The target is a MaoC-like domain-containing protein from Chloroflexota, and the sequence used here may be just one domain of it. The site combines the exposed edge of a β-strand with neighboring helices and loops, and the binder is a nanobody (VHH). All structures and binding outcomes below are computational estimates, and none has been measured.

Target sequence: MIHIPQIGDSLPEYFMEVTPESVYRYAEASGDYNPLHINEEFASSSQYGRTIAHGMLILGHLSDMLTTAFNENWINNGRLKIRFRSPVFIPNKVQTYGTVTKVAKNTGSILITCAVGCRDENNAEVLKGDAYITFG

Starting nanobody: QVKLQQSGGGLVQPGGSLRLSCAASESISNIYLMGWYRQAPGNQRELVATIFDSGIINYADSVKGRFTISRDNAKNTVYLQMNNLEPGDTAVYYCNLILFPTPNEAVLYWGQGTQVTVSS

The two are predicted to dock like this:
Amino acid sequence: MIHIPQIGDSLPEYFMEVTPESVYRYAEASGDYNPLHINEEFASSSQYGRTIAHGMLILGHLSDMLTTAFNENWINNGRLKIRFRSPVFIPNKVQTYGTVTKVAKNTGSILITCAVGCRDENNAEVLKGDAYITFG
Amino acid sequence: QVKLQQSGGGLVQPGGSLRLSCAASESISNIYLMGWYRQAPGNQRELVATIFDSGIINYADSVKGRFTISRDNAKNTVYLQMNNLEPGDTAVYYCNLILFPTPNEAVLYWGQGTQVTVSS
Repeated sequence: MIHIPQIGDSLPEYFMEVTPESVYRYAEASGDYNPLHINEEFASSSQYGRTIAHGMLILGHLSDMLTTAFNENWINNGRLKIRFRSPVFIPNKVQTYGTVTKVAKNTGSILITCAVGCRDENNAEVLKGDAYITFG
Repeated sequence: QVKLQQSGGGLVQPGGSLRLSCAASESISNIYLMGWYRQAPGNQRELVATIFDSGIINYADSVKGRFTISRDNAKNTVYLQMNNLEPGDTAVYYCNLILFPTPNEAVLYWGQGTQVTVSS
């Protein structure tokens, strides 16, 4: 019997180390070599003062948590909508979180809404949003 | 809300070809990434190919030289041309789309999946 999520259920907590190496690998994979992410001298003159991780690297981490929590139900018509709240300075450790906030049952399907987000090692909210997962 | 509609799967013999399509339900600006993943029974999801707004394309080693990802921005559609198919390519294929509606917002969508079966 497949477990149907209920309001209040917590999603897995996942941790990702954000290092200069992991950020550079993302730059190679994406082609996003914006010096804000990889060049310390350039970043020191920026509004941030230090290098920051690509927002997409952090979003990908959150999406991986949703895949673990919901598997094929997440990757079949799943949707995630977030806002970036603060930069992730490098190096860092980012933690995911999530809670089921809505369960809407219709004939033949169940729509799950989760409040989700990420925090850095200083407990700053990096991103926050909602995920939508359909069972059935 | 944007929906991703997938098509083009089916049953094919080894050595055959298929072309998968994934169309967004409406015109979308600010697309950052479109991609294809697959999941075979009993296996974890595997990245197949991605195409970024920068033009950079990445392929999984298992499909290099056989699969080609492309997109048609006018139709908001990404394609996966799969040639010289092998039984190991049997899986459900999922497309995804990531976009930035504003600099501080991101949205990720998954398609519904399409079955590809390679058998003699």

Numbering runs sequentially along each chain, without an antibody scheme. In the starting model, CDR3 and the framework just after it form backbone hydrogen bonds along the target from Asn77 to Phe84. CDR1 and CDR2 meet target Tyr26, Ala29, Ser30 and Met56. Each round mutates the incumbent, meaning the best design so far, and is judged against it.

Round 1 tries p.Ile98Val in CDR3, where the isoleucine rests against target Met56. The mutation is computed to be favorable and enters the incumbent. Valine keeps the Met56 contact and the β-branched shape with one carbon fewer. It may fit more easily beside the methionine, though the contacts alone do not explain the gain.

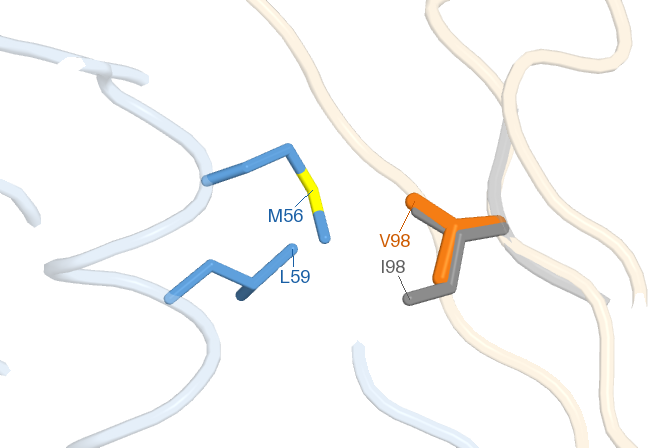
Binder p.Ile98Val near target Met56 and Leu59, with the old side chain in gray, the new one in orange and target residues in blue. The close-ups each come from a single predicted structure, whose polar contacts are dashed; some don't hold up in repeat predictions, and the text doesn't count them.

Round 2 makes p.Tyr32Asn in CDR1. The tyrosine hydrogen-bonds to target Tyr26 and lies against target Met56. This change is predicted to be very harmful, so the incumbent stands. Asparagine still touches Met56 but loses the hydrogen bond, probably because its polar group sits too near the backbone to reach Tyr26.

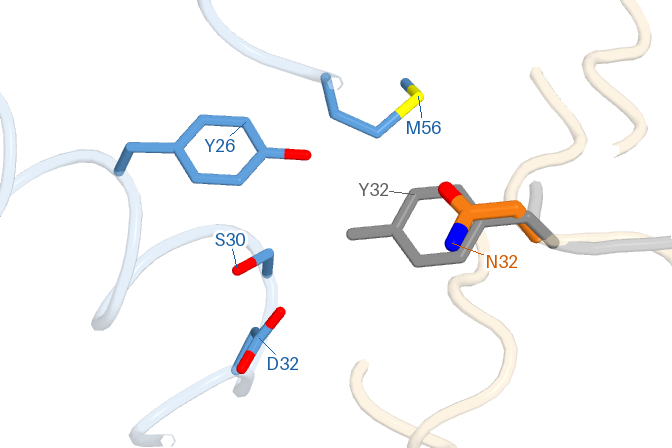
Binder p.Tyr32Asn with target Tyr26, Ser30, Asp32 and Met56.

In round 3, p.Tyr109Phe removes the hydroxyl from a CDR3 ring that leans on target Arg79. The computed effect is neutral, and tyrosine stays. Phenylalanine meets Arg79 too, suggesting that the hydroxyl adds little.

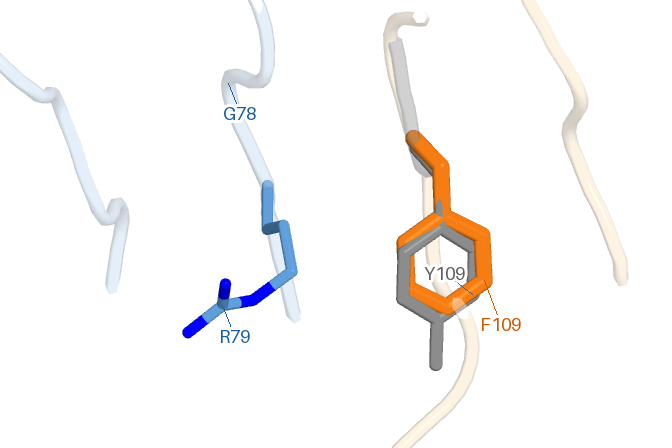
Binder p.Tyr109Phe beside target Gly78 and Arg79.

Round 4 tests p.Leu108Val. This CDR3 leucine sits against target Trp74 while its backbone hydrogen-bonds to that of target Leu80. The mutation is computed to be strongly unfavorable and is dropped. The variant cannot be placed reliably on the target, so its contacts are unknown. Valine is shorter and branches closer to the backbone, and it may fail to fill the space beside Trp74.

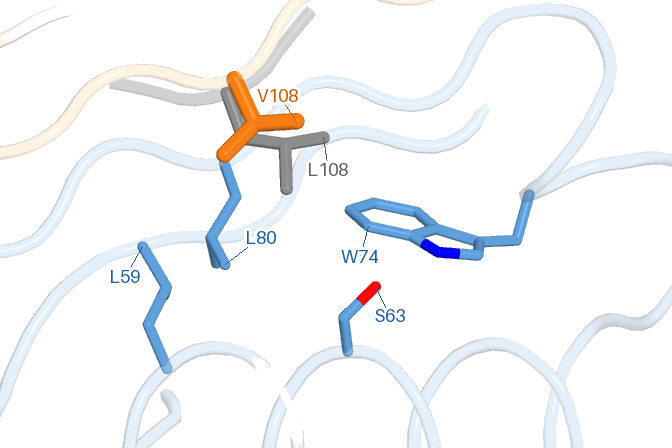
Binder p.Leu108Val with target Leu59, Ser63, Trp74 and Leu80.

Round 5 introduces p.Phe52Pro in CDR2, whose phenyl ring covers target Ala29 and Ser30. Predicted binding suffers badly, and phenylalanine is retained. Proline makes no consistent target contact. Binder Tyr32 switches its hydrogen bond from target Tyr26 to Asp32, while binder Gln39 and Ser54 lose theirs to target Asn71 and the Ser30 backbone, respectively. Removing the ring or constraining the backbone may shift how the whole nanobody sits.

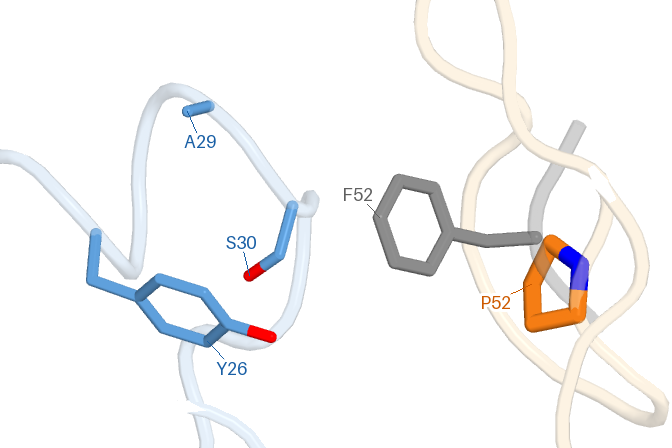
Binder p.Phe52Pro near target Tyr26, Ala29 and Ser30.

Round 6 applies p.Leu108Phe to the leucine that touches target Trp74 and pairs with the Leu80 backbone. It is predicted to be very harmful and is not kept. The ring preserves the backbone bond and contacts target Leu59, Ser63, Trp74 and Leu80, so lost contacts do not explain the result. Crowding is plausible, and together with the valine result this suggests a space suited to leucine's size and shape.

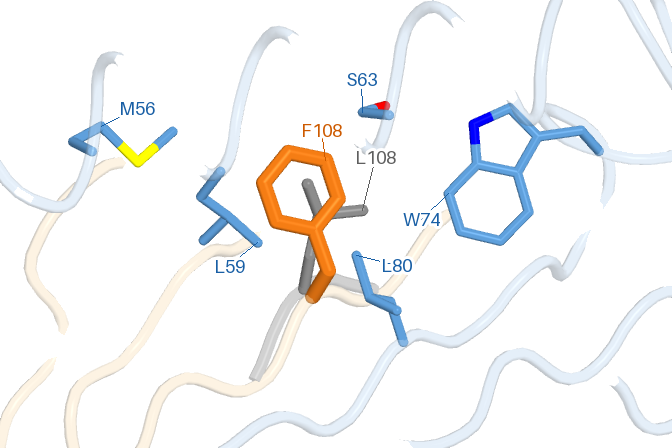
Binder p.Leu108Phe among target Met56, Leu59, Ser63, Trp74 and Leu80.

Round 7 brings p.Asn58Tyr to CDR2. In the incumbent, the asparagine touches target Ala29 and hydrogen-bonds to its backbone. The computed outcome is strongly unfavorable, leaving the incumbent as it is. Tyrosine only grazes Ala29 and the bond disappears, likely because the long ring cannot place a donor where the compact amide does.

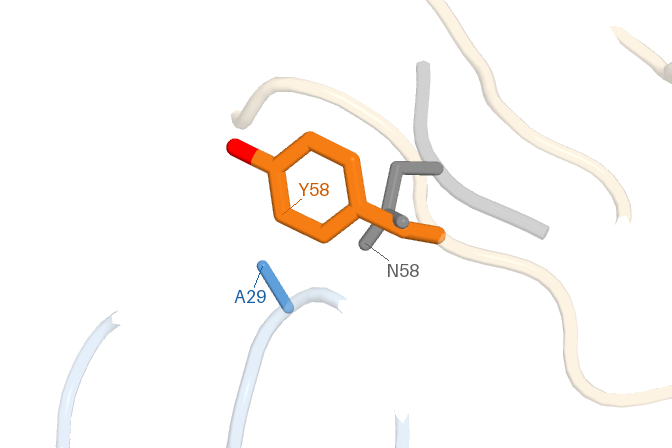
Binder p.Asn58Tyr beside target Ala29.

In round 8, p.Glu105Val replaces a CDR3 glutamate that lies along target Arg83 and forms a salt bridge with it. The mutation is predicted to be harmless but offers no gain, so glutamate remains. Valine touches target Lys81 and Arg83. Nonpolar contact with their long side chains may offset the lost salt bridge, or that bridge may be worth little.

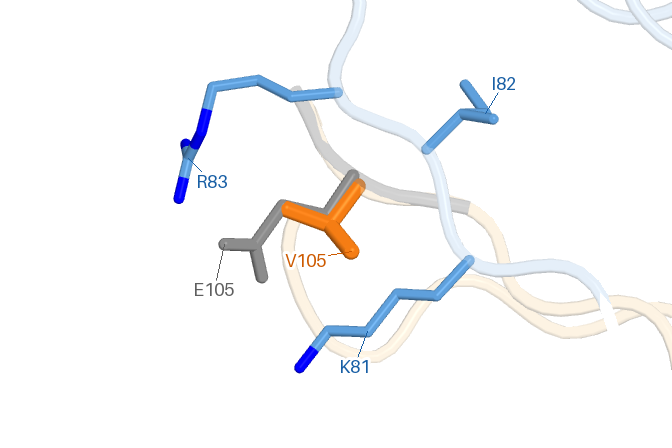
Binder p.Glu105Val with target Lys81, Ile82 and Arg83.

Round 9 tries p.Val107His in CDR3, where valine contacts target Lys81. Predicted binding is essentially unchanged, and the incumbent holds. Histidine keeps that contact, and binder Tyr109 now reaches Lys81 as well. The flexible lysine can probably accommodate either neighbor.

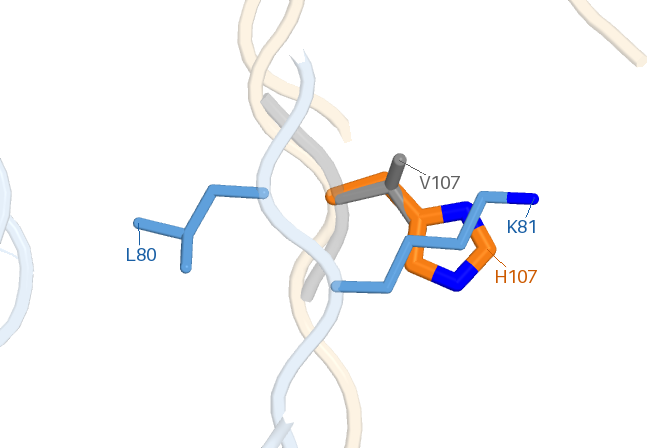
Binder p.Val107His near target Leu80 and Lys81.

Round 10 makes p.Tyr109Glu, exchanging the ring that rests on target Arg79 for an acid. It is computed to be neutral and is not adopted. Glutamate stays against Arg79 and adds a salt bridge, while binder Phe100 picks up contact with target Phe84. The cost of pulling water away from the charges may cancel their attraction. As with phenylalanine, the position appears tolerant.

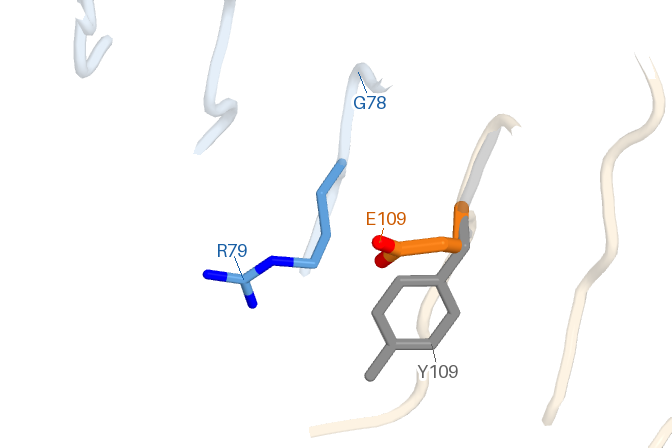
Binder p.Tyr109Glu beside target Gly78 and Arg79.

Round 11 tests p.Leu33Ile in CDR1, at a leucine that only brushes target Met56. The swap is predicted to be very harmful and is discarded. No dependable arrangement of the complex emerges, and the faint original contact does not account for so large an effect. Leucine may support the nanobody's own loops in a way that its β-branched isomer cannot.

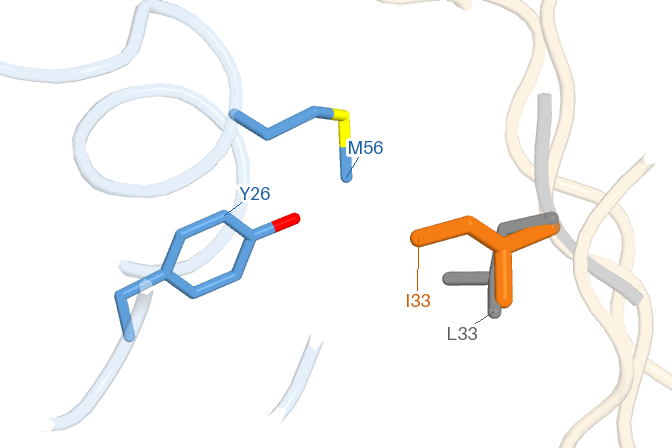
Binder p.Leu33Ile, with the variant overlaid on the incumbent's pose, near target Tyr26 and Met56.

Round 12 introduces p.Phe100Gln in CDR3. The phenylalanine touches target Met56 in the incumbent, where its starting contact with target Phe84 is absent. This mutation is predicted to be helpful and joins Val98 in the incumbent. Glutamine maintains the Met56 contact, and binder Ala106 now meets Met56 too. A slimmer, more flexible side chain may let the loop settle closer around the methionine.

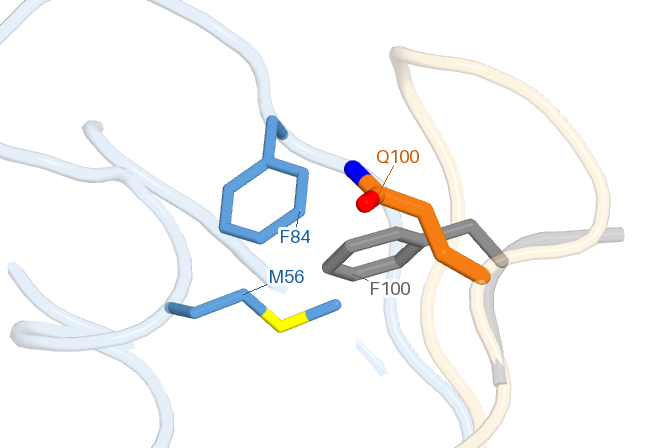
Binder p.Phe100Gln with target Met56 and Phe84.

In round 13, p.Leu99Ile alters a CDR3 residue in marginal contact with target Met56. The computed outcome is about level with the incumbent, which keeps leucine. Isoleucine likewise just skims Met56, so the target probably senses little of the difference.

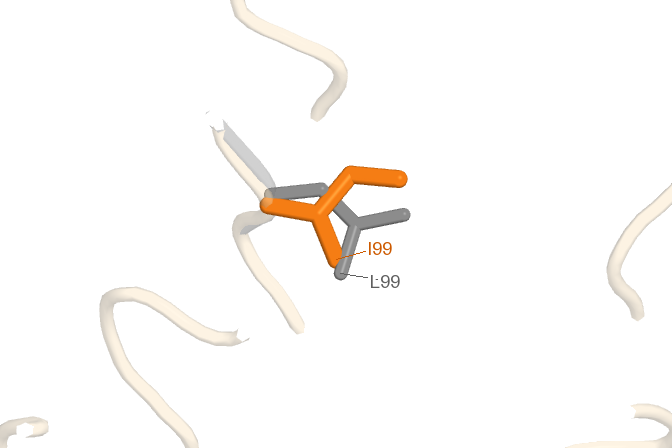
Binder p.Leu99Ile, with no target residue close enough to be drawn.

Round 14 applies p.Tyr32Leu to the tyrosine that hydrogen-bonds to target Tyr26 and rests on Met56. The change is computed to be highly unfavorable, and tyrosine stays. Leucine retains the Met56 contact but cannot make the hydrogen bond, and binder Gln100 and Ala106 both come away from Met56. Since neither asparagine nor leucine substitutes well, the position seems to need tyrosine's combination of ring, reach and hydroxyl.

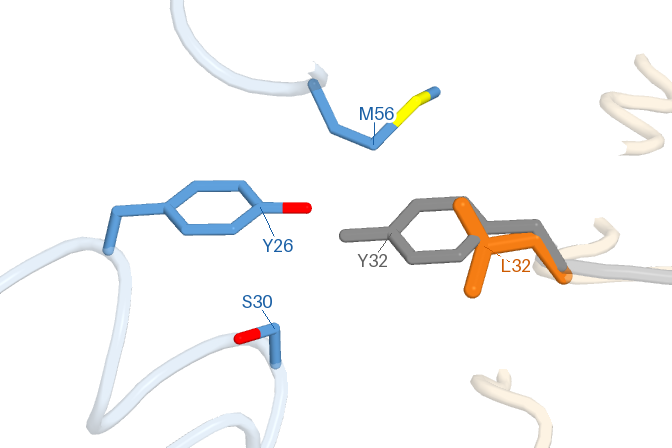
Binder p.Tyr32Leu near target Tyr26, Ser30 and Met56.

Round 15 tries p.Ile56Pro in CDR2, where isoleucine lies against target Ser30. It is predicted to be harmless, with no advantage, and is not carried forward. Proline touches target Ser30 and Gly31, and binder Asn58 gains close contact with target Ala29. The backbone here apparently accepts proline, whose ring can supply similar nonpolar surface.

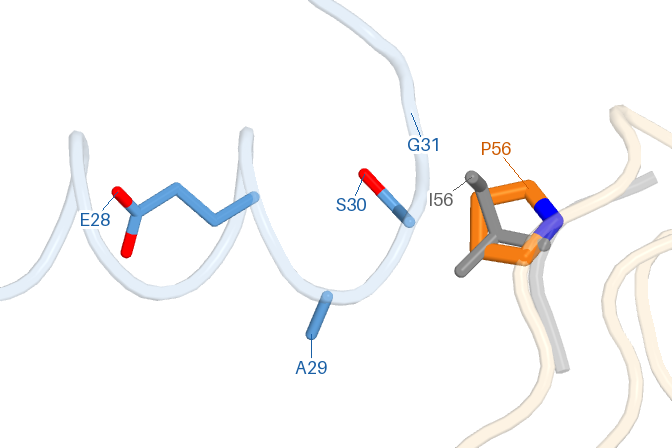
Binder p.Ile56Pro with target Glu28, Ala29, Ser30 and Gly31.

Round 16 makes p.Phe52Lys, replacing the ring over target Ala29 and Ser30 with a flexible, charged chain. The result is computed to be strongly unfavorable, and the incumbent is unchanged. Lysine touches Ser30 and hydrogen-bonds to its backbone but leaves Ala29. Binder Leu108 gains contact with target Leu59, and binder Trp110 gains a backbone bond to target Asn77. However, binder Tyr32 and Gln39 lose their hydrogen bonds to target Tyr26 and Asn71, and binder Arg45 parts from target Ile75. Proline at position 52 costs those same hydrogen bonds, which suggests that the phenyl ring helps orient the wider interface.

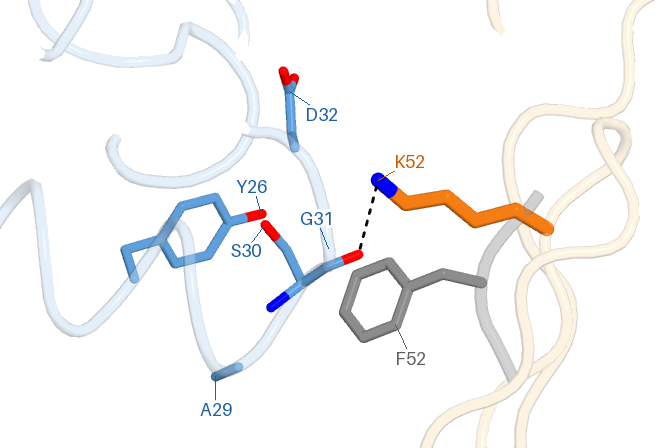
Binder p.Phe52Lys among target Tyr26, Ala29, Ser30, Gly31 and Asp32.

The best design overall carries p.Ile98Val/p.Phe100Gln. Its binding is computed to be far more favorable than that of the start, and its interface is modelled with confidence.

Final nanobody: QVKLQQSGGGLVQPGGSLRLSCAASESISNIYLMGWYRQAPGNQRELVATIFDSGIINYADSVKGRFTISRDNAKNTVYLQMNNLEPGDTAVYYCNLVLQPTPNEAVLYWGQGTQVTVSS

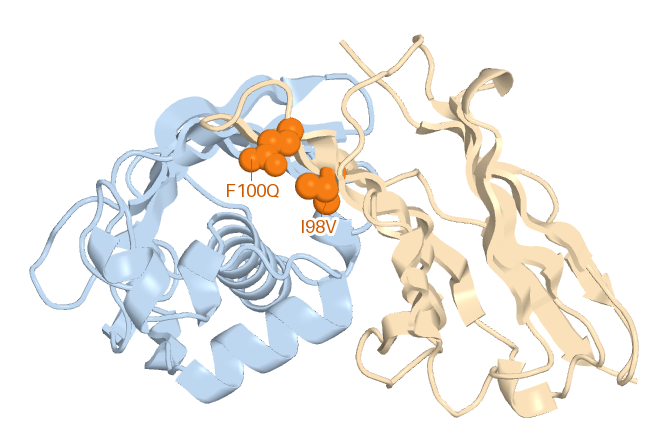
The whole final complex, with the target in pale blue, the binder in pale orange and the side chains from p.Ile98Val/p.Phe100Gln as orange spheres.

The predictions favor a binder that follows the target's strand edge and adjoining loop, with the backbones of binder Asn104, Ala106, Leu108, Trp110 and Gly111 bonded to target Phe84, Ile82, Leu80, Gly78 and Asn77, respectively. Along this stretch they prefer leucine at 108, beside target Trp74, over smaller valine or larger phenylalanine. Across the site, they favor binder Tyr32 reaching target Tyr26, the ring of binder Phe52 over target Ala29 and Ser30, and the small amide of binder Asn58 at the Ala29 backbone. Next to target Met56, they reward somewhat less bulk, with valine at binder position 98 and glutamine at 100. Framework contacts, such as the salt bridge from binder Arg45 to target Asp64, persist but are untested by mutation.

Binder positions 56, 99, 105, 107 and 109 accept the replacements tried, and adding or removing a salt bridge to the target's strand arginines makes little predicted difference. The predictions argue against swapping binder Leu33 for isoleucine, removing the rings at 32 and 52, or trading the fit at 58 and 108 for a bulky aromatic side chain, even one that touches more of the target.